# Mutating a minibinder against a Bacillota shikimate kinase

The starting design was a helical minibinder of 73 residues, set against a largely helical surface of shikimate kinase from Bacillota. All structures and binding effects here were computed, so however plausible, they are predictions and not measurements.

Target sequence: MKINNNYLKEKLKHVYWLNGGPCAGKTTMTKKFVNELGFQTLKDDVLKYRSFSNPEIHSALQKPNQNLDWDKWFNKPVDLHLQWLVDFAREMMEFFVVDLLKMPDDRPVIVDLGVMPEDILPFISKNNIIGLFTSKKEIENLYFYRDDHKMILECIENNTENPQQTIKHSNKSMVKFSNKIKKACIKNEIKILERTTEMSVDQQFELIYKHFGF

Starting design: MPDFLSDEEMEEIVSSFSKKDKKLYKKFIKILRERFGDDSEDSDEARNDFLLEVLNVGNVKDAVAIYHILSGI

Structure prediction before any mutation:
Amino acid sequence: MKINNNYLKEKLKHVYWLNGGPCAGKTTMTKKFVNELGFQTLKDDVLKYRSFSNPEIHSALQKPNQNLDWDKWFNKPVDLHLQWLVDFAREMMEFFVVDLLKMPDDRPVIVDLGVMPEDILPFISKNNIIGLFTSKKEIENLYFYRDDHKMILECIENNTENPQQTIKHSNKSMVKFSNKIKKACIKNEIKILERTTEMSVDQQFELIYKHFGF
Amino acid sequence: MPDFLSDEEMEEIVSSFSKKDKKLYKKFIKILRERFGDDSEDSDEARNDFLLEVLNVGNVKDAVAIYHILSGI
């Protein structure tokens, strides 16, 4: 069932979206908007969404599931894992939008979620979206070594036959997901920002700030 | 279809954990409380949903890994 997009855009006009790929600085930028400008933020409540989902409709939210073989999960064909990432993010939006609508609308909201732009453009103006990206090399060097991904890395190390090959394989999926979002941003005329080694955190923040029209 | 666990049901589930799994559970619940607020309804719901996930997948370690995989997207 589709909700009236004009209604949702009006109700969510105070919401600003940091889209893009992994390791591109989305979380750091979110913290700067919250701490320096007093924005609200919303974290995805993934286990709640999974428990509320309809297994016949939200098949990506139901995975991973019972009798999980971690080696098979992480080593599935790259194209299948890419499709799962796309579907999971899309399915999550149905529930995430409900949580957004519950938030106070008297202050701006900043969110940092990677999702296909087509899945949020019905309710978020492109002027309130920016896609943040980094190089393939940065994703490959950093993704599994972030503090919040430590338990994912331990899961691979303890439960797969060849952990280093599994990490390389999983990184291919994450790089392809990042590139798929980037191409969709360009196609939809959404502003993108490539992070370079010469760009400071403050320089990145100023460009995002300017794009949102603050 | 979400189920809600009573305090007694939660205690029964947690009491069934090994010493190693209790330690992991306690560490993980601190993460949830920091994310959602220590005395919030959201943190209580997150704990409930996590324990249901433990029952669904059969162990604490896999449920923690699933949480981080899904939240890392």

The binder's helix 4 and the tail after it lay along a hydrophobic surface that included the target's Trp70, Phe74, Trp84, Phe88, Met151 and Ile152. Helix 3 crossed target Leu47, with binder Glu53 forming a salt bridge to target Arg50. From helix 2, binder Arg35 paired with target Asp44.

## Round 1: F36L

Phe36, in the binder's helix 2, rested against target Asp45. With F36L, predicted affinity improved over the starting design, and the variant became the current lead.

Leu36 kept the same partner, while binder Leu70 picked up target Arg50. A smaller side chain may have let the helices settle more comfortably, though the contacts offered no clear explanation.

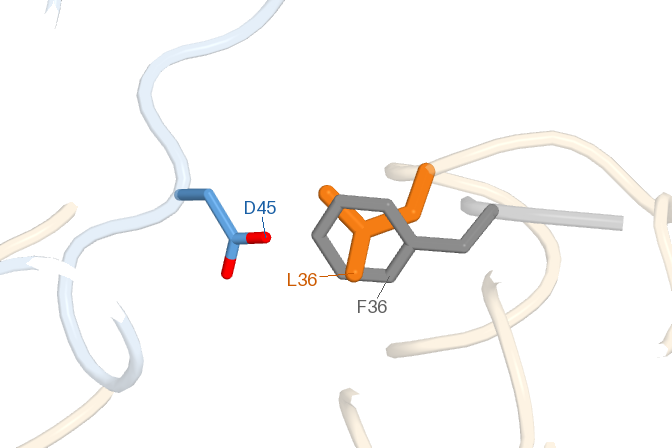
F36L beside target Asp45, with the old side chain in gray, the new one in orange and target residues in blue. Here and below, any dashes link polar atoms that lie close in one sampled model; the text goes by what most predictions agree on, which may be fewer bonds.

## Round 2: I69S

Binder Ile69, in helix 4, sat among the target's Trp70, Phe74 and Ile152. Computed affinity following I69S turned out far lower, and the mutation was dropped.

The variant could not be placed reliably on the target. A small, polar serine probably left this hydrophobic pocket unfilled.

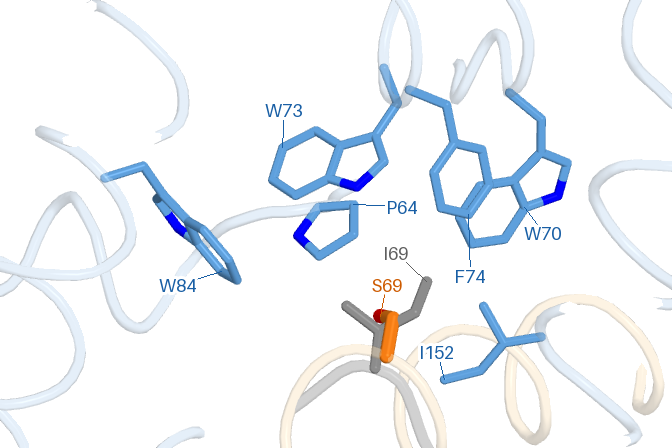
I69S laid onto the current lead's pose, near target Trp70, Phe74 and Ile152.

## Round 3: D62N

Binder Asp62, early in helix 4, lay against target Trp70 and hydrogen-bonded to it. When D62N went into the binder, predicted affinity fell, so aspartate stayed.

Asn62 kept the hydrogen bond but lost the packing. Elsewhere, binder Ile69 gained target Trp73 and binder Ile73 lost target Trp84, suggesting that helix 4 had shifted unfavorably.

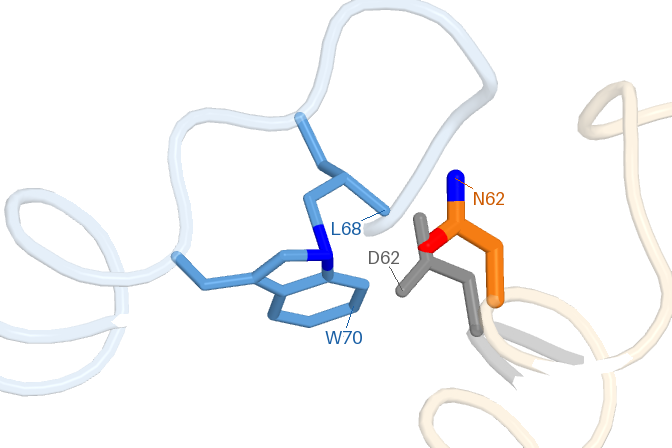
D62N with target Leu68 and Trp70.

## Round 4: I69K

Lysine replaced binder Ile69, the helix 4 residue surrounded by target Trp70, Phe74 and Ile152. As far as modelled binding went, I69K was severely detrimental and was discarded.

No dependable binding arrangement emerged. Lysine has a long aliphatic stem but ends in a charge that is costly to bury. Together with serine, it suggested that the pocket needed a fully nonpolar occupant.

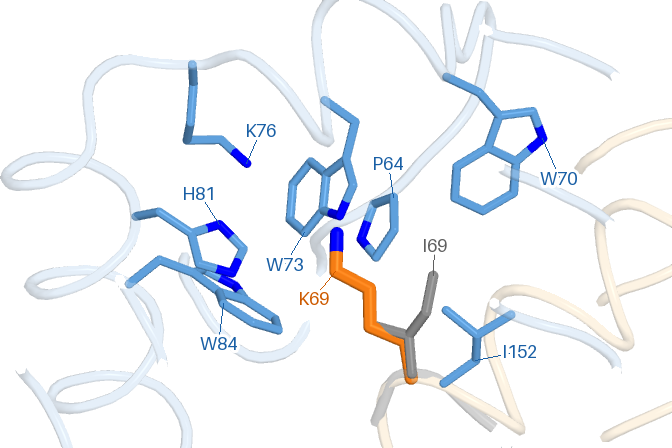
I69K laid onto the current lead's pose, near target Trp70, Trp73, Trp84 and Ile152.

## Round 5: A65Y

Binder Ala65, in helix 4, touched target Trp70 and Cys155. For the A65Y variant, the binding prediction was a gain, making it the current lead.

Tyr65 kept those partners, reached target Met151 and hydrogen-bonded to target Glu154. Binder Lys61 also formed a salt bridge with that glutamate, and binder Val57 and Asp62 met target Leu68. The ring apparently covered surface that alanine could not reach, outweighing the contacts lost between binder His68 and target Ile152 and between binder Ile73 and target Phe177.

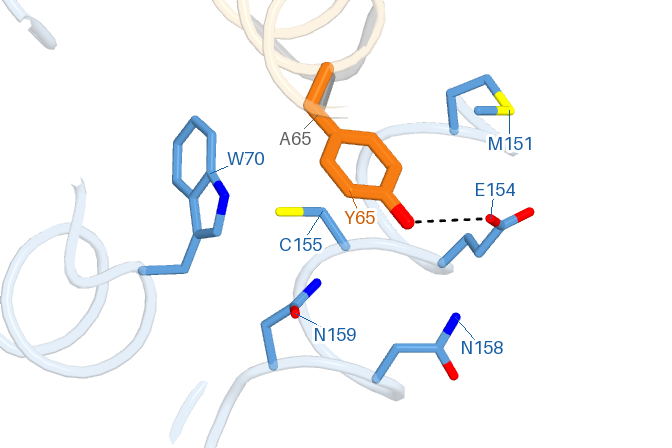
A65Y with target Trp70, Met151, Glu154 and Cys155.

## Round 6: D62N

Binder Asp62 now touched target Leu68 as well as its hydrogen-bond partner Trp70. With D62N in this background, the target was predicted to be engaged about as well as by the current lead, which stood.

Asn62 kept both the bond and the packing with target Trp70, although it and binder Val57 lost target Leu68. Neighbouring Tyr65 may have steadied the binder's helix, making the charge more dispensable than in round 3.

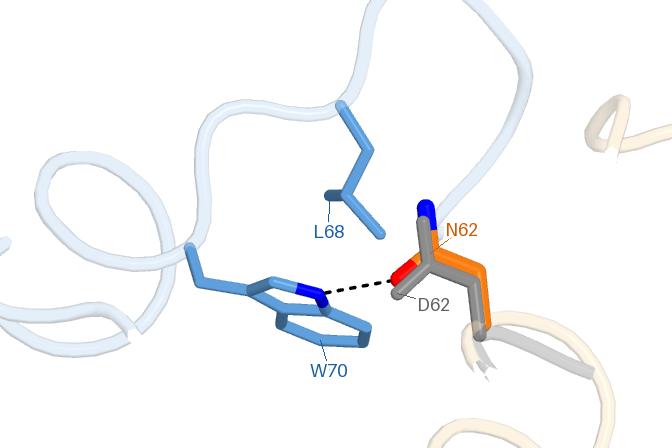
D62N beside target Leu68 and Trp70.

## Round 7: Y67L

Binder Tyr67, in helix 4, leaned on target Val46 and Leu47. Y67L left predicted affinity greatly diminished versus the current lead, and was not kept.

There was no trustworthy pose to inspect. Leucine is hydrophobic too, so the reach or flat shape of tyrosine probably mattered, either against the target or within the binder's fold.

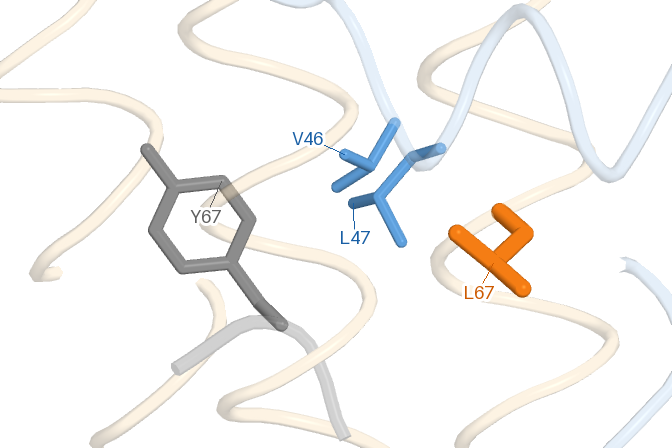
Y67L laid onto the current lead's pose, with target Val46 and Leu47.

## Round 8: D49T

Binder Asp49, in helix 3, touched target Leu47 and Lys48 and sat near the like charge of target Asp45. Computed affinity after D49T was essentially unchanged, and the current lead remained.

Thr49 preserved the local packing without the charge, but binder Val57 lost target Leu68 and binder Leu70 lost target Arg50. Perhaps the repulsion was mild, or these losses offset its relief.

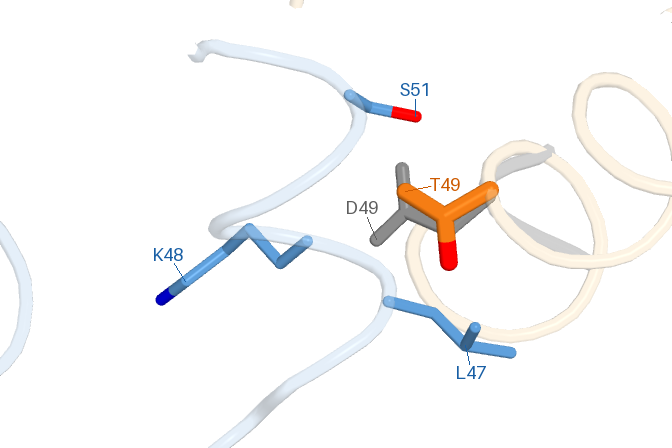
D49T with target Leu47, Lys48 and Ser51.

## Round 9: D49Y+G72A

Binder Asp49, beside target Asp45, Leu47 and Lys48, changed together with binder Gly72, whose backbone at the end of helix 4 hydrogen-bonded to target Tyr143. When D49Y+G72A went in, expected affinity rose, and both mutations joined the current lead.

Tyr49 shed the charge and extended its packing to target Ser51 and Phe52. Ala72 traded the backbone bond for contact with target His149. The broader coverage by tyrosine was an appealing explanation, but neither mutation was tested alone, so the gain belonged to the pair.

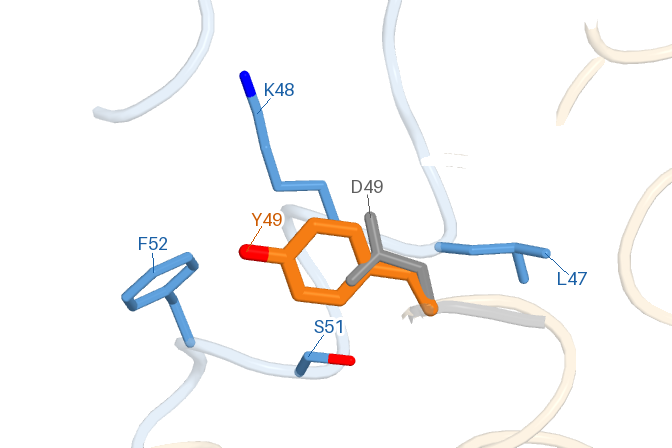
D49Y with target Leu47, Lys48, Ser51 and Phe52.

## Round 10: F50E

Binder Phe50, in helix 3, lay against target Leu47. For predicted binding, F50E was strongly detrimental, so phenylalanine stayed.

Glu50 only grazed that leucine. Either losing the ring or placing a carboxylate in hydrophobic surroundings could have been responsible, and this round alone could not separate the two.

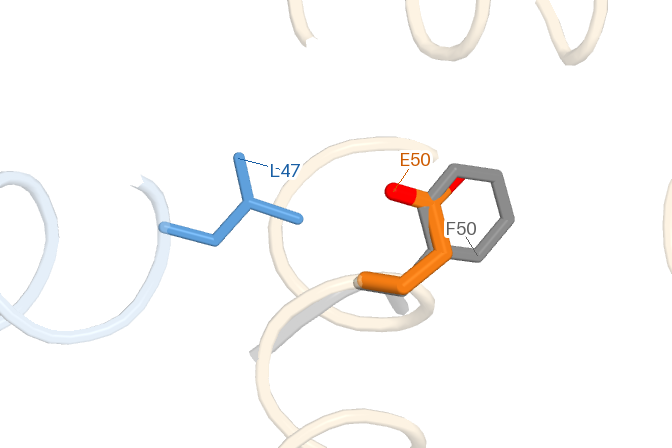
F50E beside target Leu47.

## Round 11: L70I

Binder Leu70, in helix 4, nestled against target Val46, Trp84 and Phe88. The computed binding of L70I came out roughly at parity with the current lead, which was retained.

Ile70 met the same residues, suggesting that this patch tolerated different branching when size and hydrophobicity were preserved.

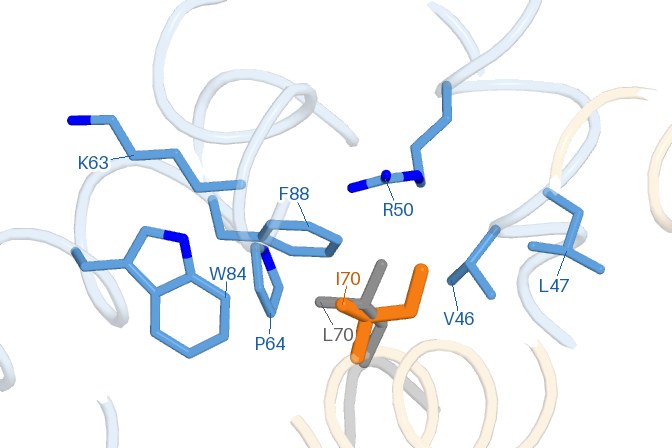
L70I among target residues including Val46, Trp84 and Phe88.

## Round 12: A72G+I73F

Binder Ala72 touched target His149, and the binder's terminal Ile73 lay on target Trp84, Leu85 and Phe88. With A72G+I73F in place, modelled binding was about as good as the current lead's, and neither mutation was carried forward.

Gly72 recovered the backbone bond to target Tyr143, while Phe73 kept isoleucine's partners and added target Phe177. The mutations might each have been neutral, or might have cancelled.

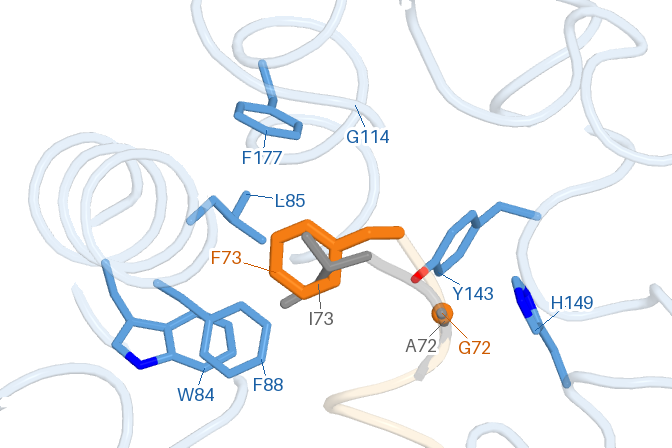
A72G+I73F with target Trp84, Leu85, Phe88, Tyr143, His149 and Phe177.

## Round 13: F50A

Binder Phe50, the helix 3 neighbour of target Leu47, was trimmed to alanine. F50A roughly retained the predicted affinity of the current lead, without replacing it.

Ala50 made no lasting target contact and binder Tyr49 lost target Leu47, but binder Phe28 and Leu32 now met that leucine. The ring thus seemed replaceable, pointing to glutamate's charge as the likelier problem in round 10.

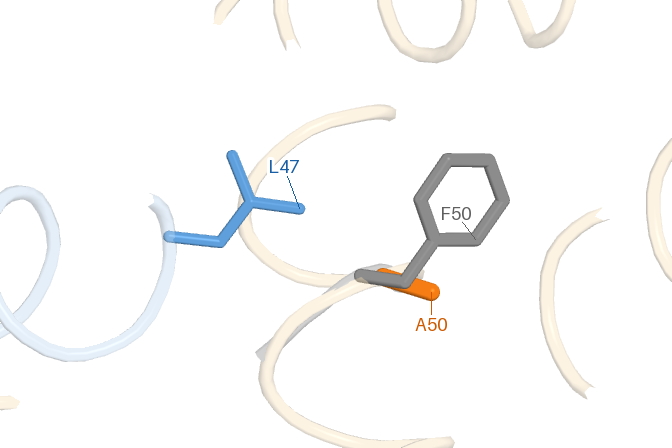
F50A beside target Leu47.

## Round 14: D62E

Binder Asp62, in helix 4, still touched target Leu68 and Trp70 and hydrogen-bonded to the latter. Predicted affinity following D62E turned out about the same, and aspartate was kept.

Glu62 preserved the bond and packing with target Trp70 but lost Leu68. In designs carrying Tyr65, the position appeared to accept different hydrogen-bond acceptors.

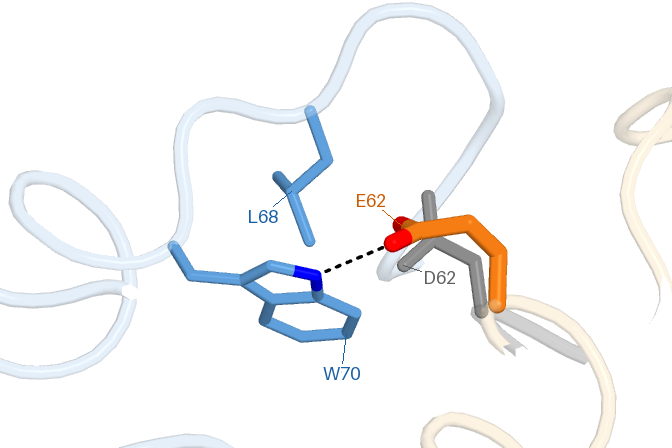
D62E with target Leu68 and Trp70.

## Round 15: L52V

Binder Leu52, in helix 3, merely brushed target Ser51. When L52V was introduced, computed affinity held about level, leaving the current lead in place.

Val52 had no persistent contact with the target, as might be expected of a position at the fringe of the interface.

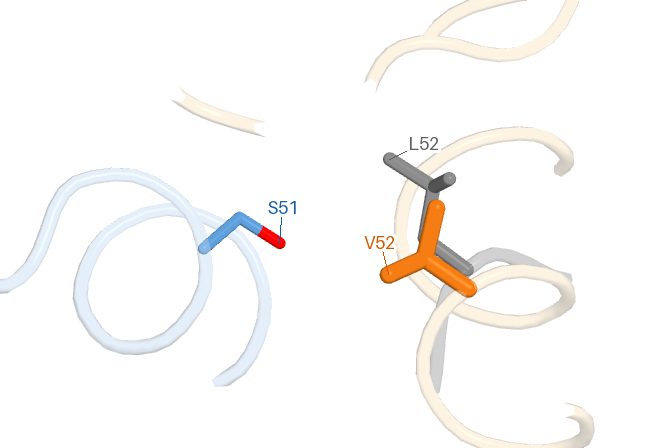
L52V near target Ser51.

## The final design

The best design carried F36L+D49Y+A65Y+G72A. It was predicted to bind far better than the starting design, with a confidently modelled interface.

Final sequence: MPDFLSDEEMEEIVSSFSKKDKKLYKKFIKILRERLGDDSEDSDEARNYFLLEVLNVGNVKDAVYIYHILSAI

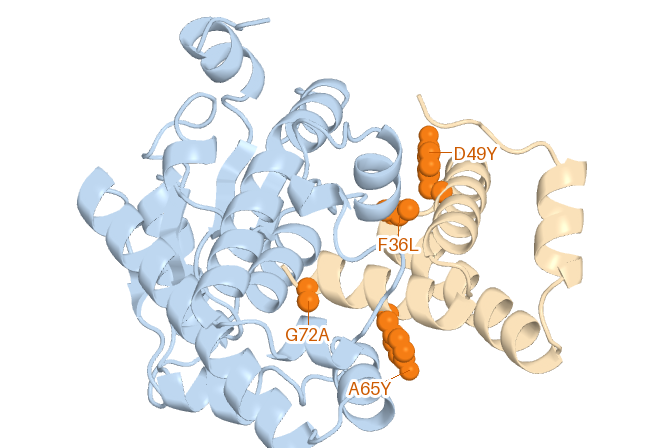
The whole final complex, with the target in pale blue, the binder in pale orange and side chains that differ from the start as orange spheres.

## What this target wants from a binder

The predictions favored an interface carried by the binder's helix 4, with a nonpolar Ile69 against target Trp70, Phe74 and Ile152, and an aromatic Tyr67 over target Val46 and Leu47. Binder position 70 took leucine or isoleucine. At binder position 65, tyrosine outperformed alanine, combining hydrophobic coverage with a hydrogen bond to target Glu154. Once it was present, aspartate, asparagine or glutamate at binder position 62 could partner target Trp70.

Binder Tyr49 and Ala72 were favored as a pair, and leucine was preferred to phenylalanine at binder position 36. Binder positions 50 and 52 tolerated smaller nonpolar side chains. The changes to avoid were a polar or charged residue at binder position 69, leucine in place of the ring at 67, and an acid at 50, beside target Leu47.